# Nanobody contacts with a YlxR domain-containing protein

Target, a YlxR domain-containing protein from Actinomycetes: MVKIDHSRARISNTRTCIGCGQRADRSALVRVVADRRAVGSVVPVPVVPDIRAVLPGRGAWLHPDADCLSKAIRRRAFGRALRLTQAVDTDAVQQFVADRHEGLDQTQR

Starting nanobody, numbered sequentially along its chain: QLQLVETGGGLVKPGGSLRLSCVVSGFRIFFFRMAWVRQAPGKELEWVSTINELIGEIYYEDSVRGRFTISTDNAKNTLYLQMSSLKPEDTAVYYCARKREGVRGLEGLVGPWGQGTQVTVSS

Predicted structure:
Amino acid sequence: MVKIDHSRARISNTRTCIGCGQRADRSALVRVVADRRAVGSVVPVPVVPDIRAVLPGRGAWLHPDADCLSKAIRRRAFGRALRLTQAVDTDAVQQFVADRHEGLDQTQR
Amino acid sequence: QLQLVETGGGLVKPGGSLRLSCVVSGFRIFFFRMAWVRQAPGKELEWVSTINELIGEIYYEDSVRGRFTISTDNAKNTLYLQMSSLKPEDTAVYYCARKREGVRGLEGLVGPWGQGTQVTVSS
């Protein structure tokens, strides 16, 4: 028997996608963060997926699909949401979304 | 496996046209910057064009602007270069590549590389 904690439902499990601006359950989104070792020393600053939502620093949330990824890149939403004044490199997030669309990255089994 | 295969080259007279194809296996080109580059006999590799389909951006080297068109067919995971008004200076082996950094020039080109396709423009 599973007990449902209704108070946790009011603690926000929802996040706003930086691509489309819509709220979604955090399980439907991917957290992204700046590579903190690169801030101030590397340009463009890498933005990386934080799949388990455990990396330190400010994060942003994104639907892991092509449409929201494209919107976020076009609108410069990564830099704004992460409070970066430097240019950003989104290649790692692009790779993550691409791999998810293929549903095939099980090479390590 | 990651593989890129260029085809469509050939011998053509000045003013002619060719369409090059690059069939990609192992990753979805839609999500990444893709580029055409070329190498003339005895010369350094030259960047020709870049497409970033994900965000709808296309760039050309100045000498080919207006004559060459880069495009993709995402269903076939294939990159194209439509070349028209060809000149002897366009003679080269043409390669496609993924581009991790930059939009112009050779910065950020990553493998694997195909064998390329020969374009010869000669009277």

All structures and changes in binding described here are computed predictions, not laboratory observations.

## The binder loops and target helices

Round 1. Binder F31 rests against target A66, V97, A98 and H101 and has a backbone hydrogen bond to Q94. Binder I55 meets target S70, I73 and R74, while binder E101 has no steady partner. What does F31Y/I55V/E101Q do?

Result: It ranks better and becomes the baseline, which changes only when a variant comes out ahead. Y31 trades target H101 for L69, V55 keeps I73 and R74, and Q101 reaches target P44. No single mutation can be credited.

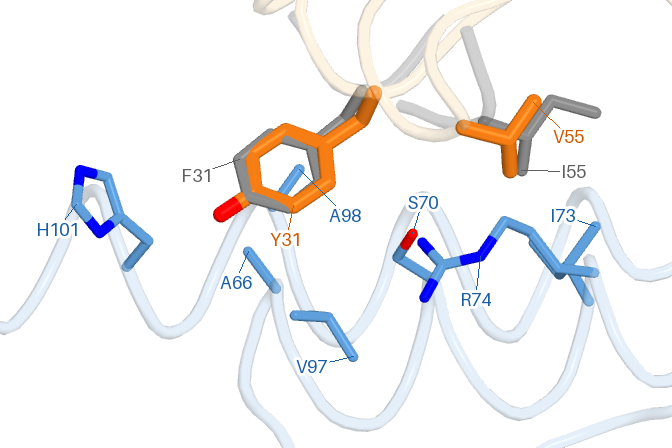
F31Y/I55V near target A66, I73, R74 and V97, with old side chains gray, new ones orange and target residues blue. Dashes in these pictures mark polar contacts in a single prediction; the text goes by what most predictions agree on, which may be fewer bonds.

Round 2. Binder R28 grazes target E102, F32 lies against target Q94 and Q95, and R100 forms salt bridges with target D89 and D91. How does R28Y/F32L/R100Y fare?

Result: It ranks far worse, with no reliable placement. Losing an aromatic face and a charge suited to those aspartates may both matter.

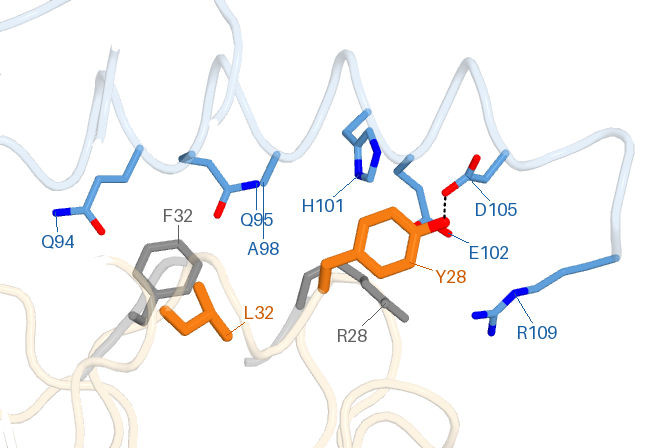
R28Y/F32L near target Q94, Q95 and E102.

Round 3. Binder R98 also pairs with target D91. What happens when it changes alongside R28 and F32, in R28Y/F32K/R98Y?

Result: The variant falls far behind in the prediction, its pose uncertain. Tyrosine cannot form the salt bridge, and lysine probably replaces a flat ring poorly.

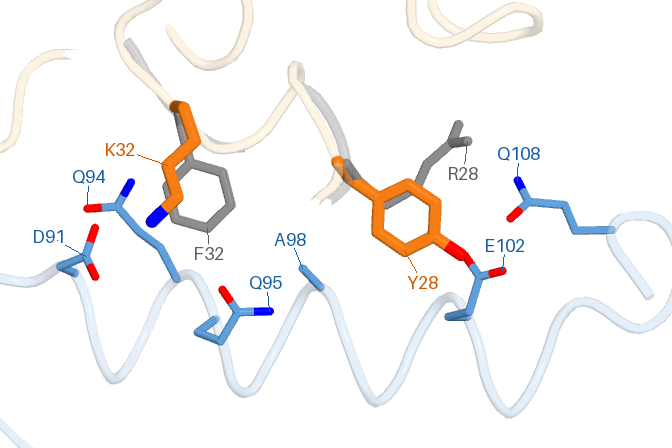
F32K/R28Y laid onto the earlier pose, near target Q94, Q95 and E102.

Round 4. Binder L54 sits against target A66, L69 and S70, with a backbone hydrogen bond to S70. Y31 shares A66 and L69, and F32 covers the glutamines. Where does Y31F/F32Y/L54F rank?

Result: Far worse, and no dependable pose emerges. Extra bulk at binder 32 or 54 might disturb the fit.

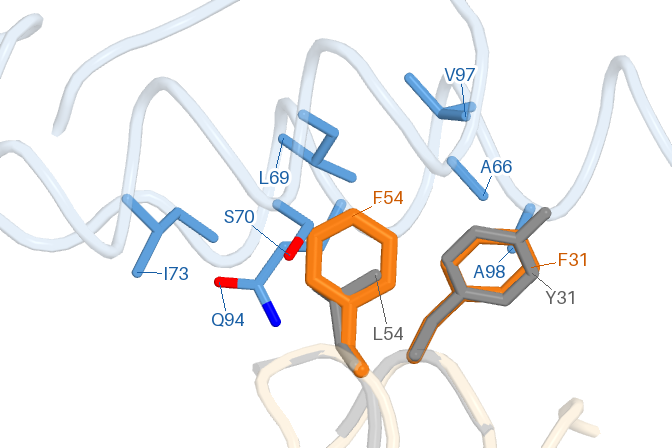
Y31F/L54F laid onto the earlier pose, near target A66, L69 and S70.

Round 5. Binder Y31 spans two target helices, V55 touches target I73 and R74, and Q101 touches P44. What follows from Y31F/V55A/Q101N?

Result: It comes out far behind. F31 keeps its partners and adds target H101, but A55 only skims I73 and R74, and N101 loses P44. Binder E53 and L54 gain backbone hydrogen bonds to R74, while the R98 bridge to target D91 and the R100 bridge to D89 disappear. The shorter side chains may let the binder shift.

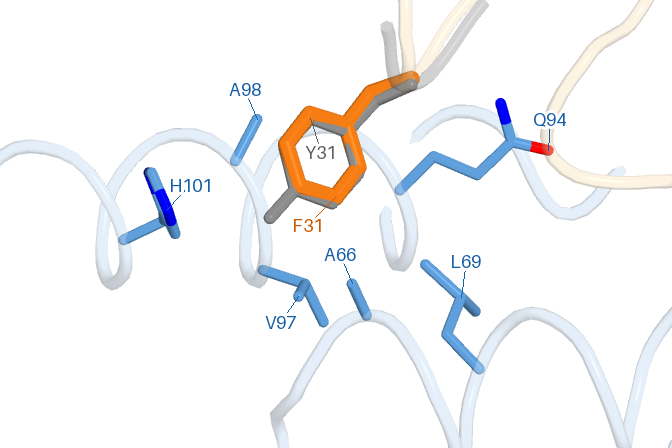
Y31F among target A66, L69, V97 and H101.

## The edge of CDR1

Round 6. Binder R28 and F30 lightly brush target E102 and A66, respectively. What is the effect of R28T/F30Y?

Result: The design ranks far worse and adopts a different pose. T28 hydrogen-bonds to target D35, and Y30 has no steady partner. Even peripheral positions may influence orientation.

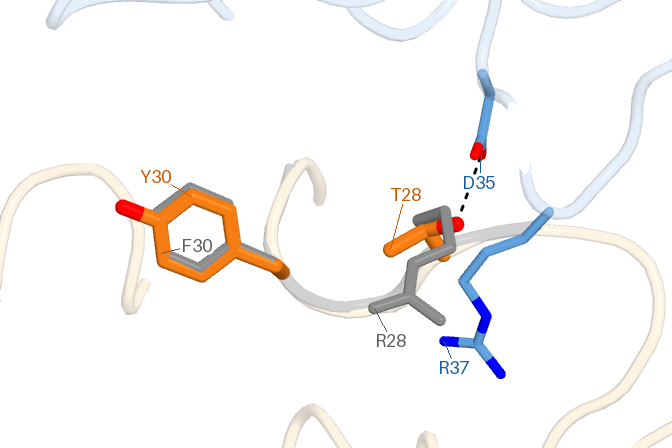
R28T/F30Y near target D35 and R37, with the old binder laid onto the new pose.

Round 7. Binder R28 brushes target E102, while R33 and K99 make no lasting contact. How does R28T/R33E/K99F compare?

Result: It comes out ahead, and all three mutations carry forward. T28 still brushes E102, Q101 moves from target P44 to I73, and R100 loses its D91 bridge. These contacts do not explain the gain.

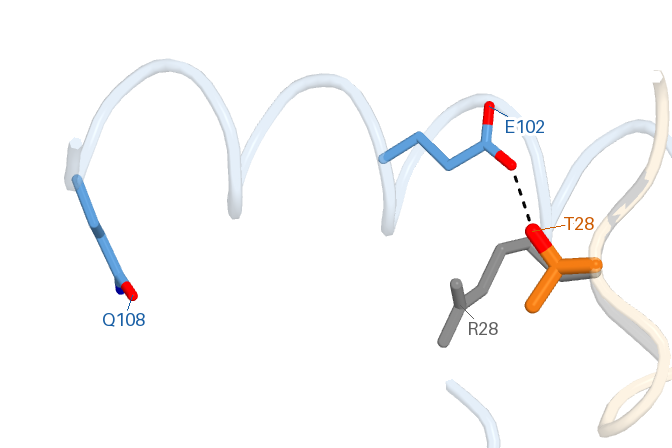
R28T near target E102 and Q108.

## The helix-facing side chains

Round 8. Binder Y31 now contacts target A66, V97, A98 and H101, F32 meets Q94 and Q95, and Q101 meets I73. What about Y31S/F32W/Q101R?

Result: It ranks far worse and cannot be placed with confidence. Serine probably leaves the nonpolar patch uncovered, and tryptophan may crowd its site.

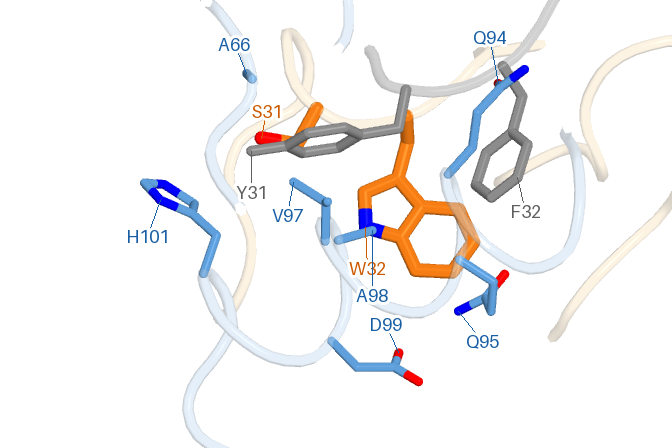
Y31S/F32W near target A66, Q94, Q95 and V97.

Round 9. Binder Y31 and L54 both lean on target A66. How does Y31F/L54F rank?

Result: Far behind the baseline. F31 preserves the tyrosine's contacts, F54 adds target I73, and F32 adds target A98. The contacts offer no explanation, and more packing need not mean a better prediction.

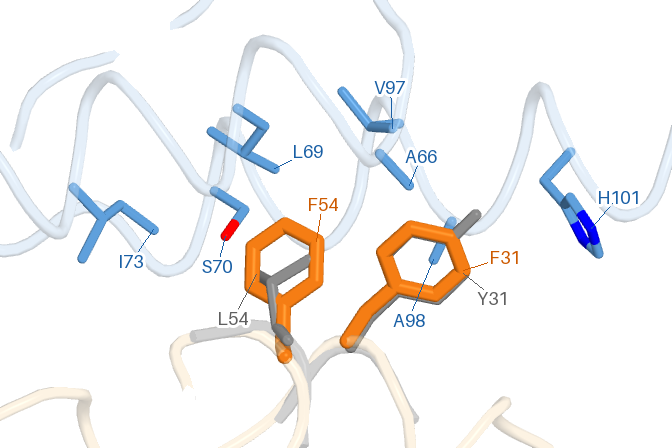
Y31F/L54F near target A66, L69, I73 and V97.

Round 10. What if the same pair around target A66 becomes Y31N/L54T?

Result: The ranking is far worse, with the pose unresolved. Small polar side chains probably cover target A66, L69 and V97 poorly.

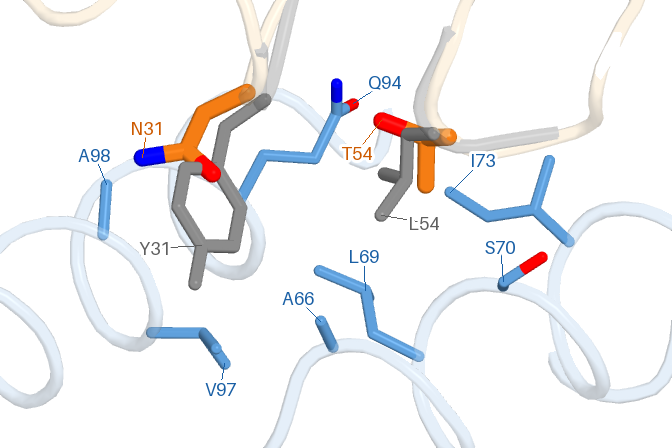
Y31N/L54T laid onto the earlier pose, near target A66, L69 and V97.

## The CDR3 loop

Round 11. Binder F99 has no steady partner, and Q101 lies against target I73. What does F99Q/Q101P do?

Result: It lands far behind. Q99 remains unengaged, and P101 touches target D91 instead. Proline may constrain the loop unfavorably, though its effect is not isolated.

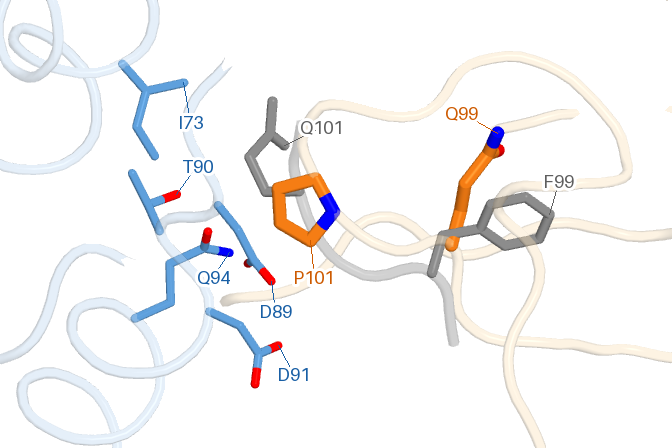
F99Q/Q101P near target I73 and D91.

Round 12. Binder T28 grazes target E102, and V103 makes no consistent contact. How does T28R/V103F fare?

Result: It ranks about level, so the baseline stays. R28 also grazes E102, and F103 reaches target P44 and D89 without a clear net benefit.

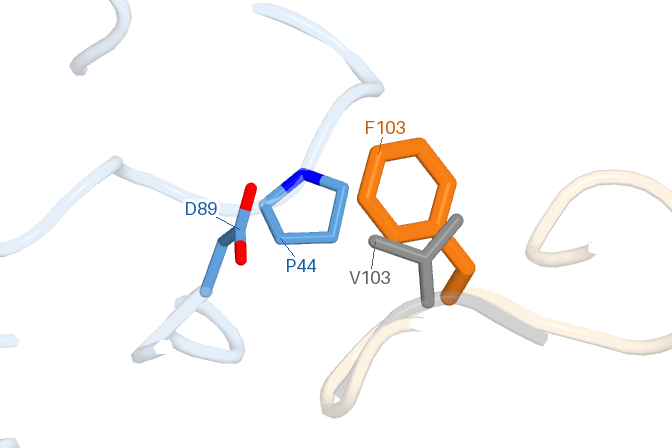
V103F beside target P44 and D89.

Round 13. Binder R98 bridges to target D91, Q101 touches I73, and G102 has no regular partner. Where does R98S/Q101L/G102R land?

Result: Far behind in the prediction. None of the new residues holds a target contact, suggesting that an arginine at 102 does not replace the lost salt bridge.

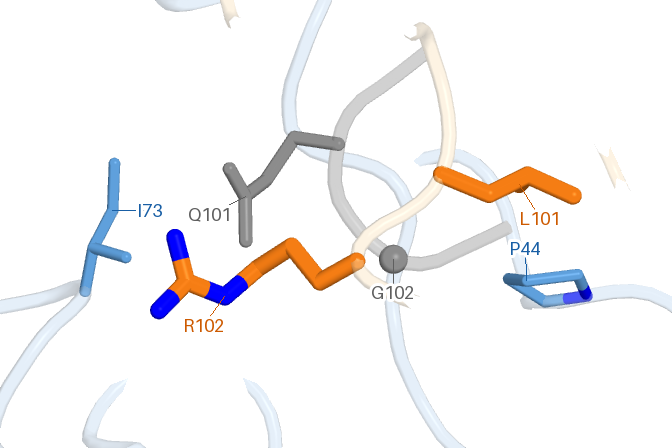
Q101L/G102R near target P44 and I73, with the old binder laid onto the new pose.

## Across the three CDRs

Round 14. Binder Y31 and L54 flank target A66, while G102 lacks a steady contact. What comes of Y31N/L54F/G102Y?

Result: The variant ranks far worse, without a trustworthy pose. As in round 10, removing the ring at 31 is a plausible contributor.

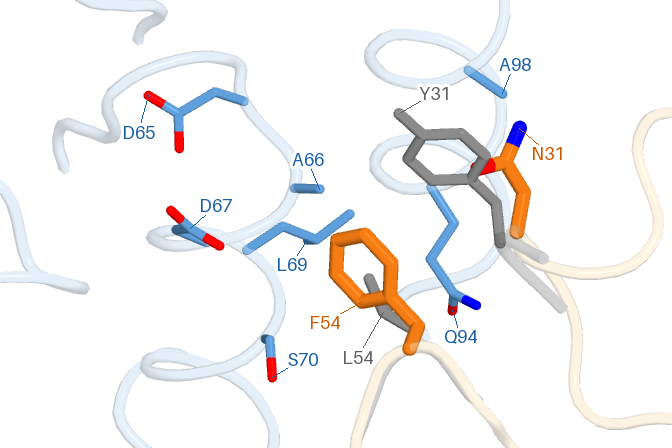
Y31N/L54F laid onto the earlier pose, near target A66, L69 and S70.

Round 15. Binder F32 covers target Q94 and Q95, R98 pairs with D91, and V103 is unengaged. How does F32R/R98Y/V103P compare?

Result: It comes out far behind, and its placement is uncertain. The likely costs are lost ring packing and a lost charge pair.

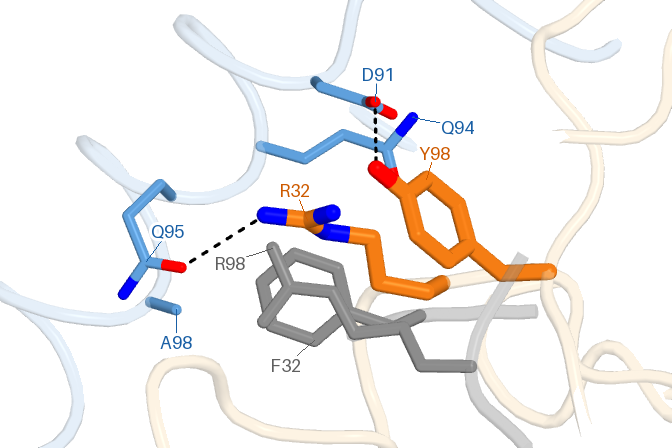
F32R/R98Y near target D91, Q94 and Q95.

Round 16. Neither binder N52 nor V103 steadily touches the target. What does N52S/V103F do?

Result: It ranks better and becomes the baseline. S52 stays out of contact, while F103 settles against target P44 and A87. Binder F32 adds target A98, and Q101 hydrogen-bonds to Q94. The new ring plausibly suits this nonpolar patch, but round 12 included it and only drew level, so the accompanying mutation may matter.

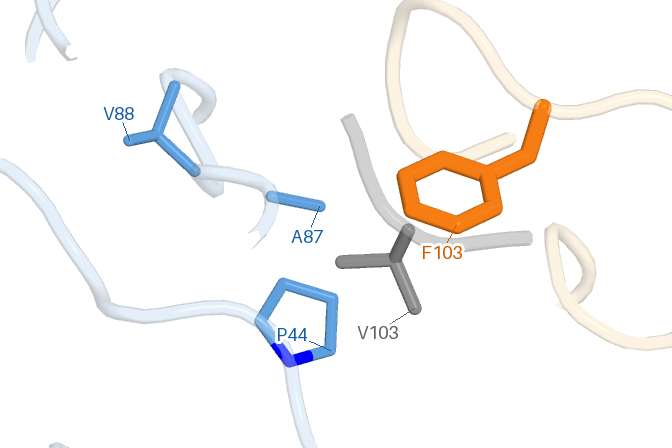
V103F near target P44, A87 and V88, with the old binder laid onto the new pose.

Round 17. Binder L54 contacts target A66, L69 and S70, V55 contacts I73 and R74, and R98 engages D91 and Q95. What happens with L54G/V55T/R98K?

Result: It falls far behind, with no reliable pose. Glycine removes the leucine's packing surface, and lysine, though positive, may not reproduce arginine's hydrogen bonding.

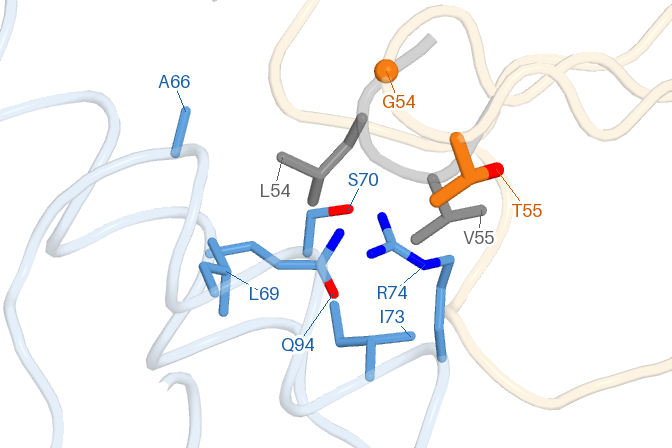
L54G/V55T laid onto the earlier pose, near target L69, S70, I73 and R74.

Round 18. Binder Y31 rests on target A66, V97 and A98, F32 on Q94, Q95 and A98, and V55 on I73 and R74. Where does Y31I/F32Q/V55D rank?

Result: Far worse, with its position on the target unresolved. Removing both rings and putting a charge beside I73 probably undermines the nonpolar packing.

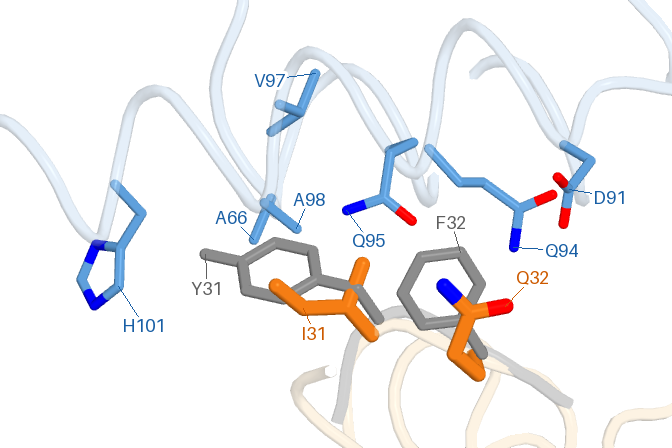
Y31I/F32Q laid onto the earlier pose, near target A66, Q94, V97 and A98.

## The whole interface

The best design comes from round 16, carries R28T/F31Y/R33E/N52S/I55V/K99F/E101Q/V103F, and ranks far better than the start, with a confidently predicted interface.

Final sequence: QLQLVETGGGLVKPGGSLRLSCVVSGFTIFYFEMAWVRQAPGKELEWVSTISELVGEIYYEDSVRGRFTISTDNAKNTLYLQMSSLKPEDTAVYYCARFRQGFRGLEGLVGPWGQGTQVTVSS

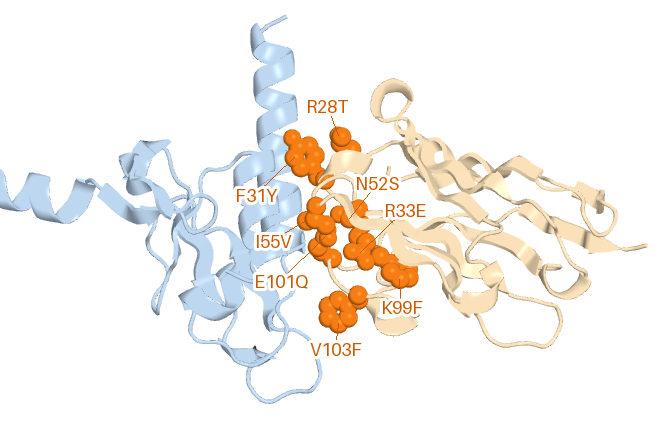
The final complex, with the target pale blue, the binder pale orange and side chains that differ from the start as orange spheres.

On the target's helices, the predictions favor two rings and two aliphatic side chains. Binder Y31 covers target A66, V97 and A98, and F32 lies along Q94, Q95 and A98. Binder L54 fits target A66, L69 and S70, with V55 against I73 and R74.

In CDR3, they favor arginines at binder 98 and 100, facing target D91 and D89. Binder Q101 supplies a polar group for target Q94, and F103 a nonpolar ring for P44 and A87. At the edge of CDR1, T28 hydrogen-bonds to target E102.

The predictions disfavor designs that remove the ring at binder 31, replace F32, enlarge or shrink L54, make 55 tiny or polar, or give up either arginine or Q101. Because every round combined mutations, these preferences are inferred from patterns rather than isolated effects.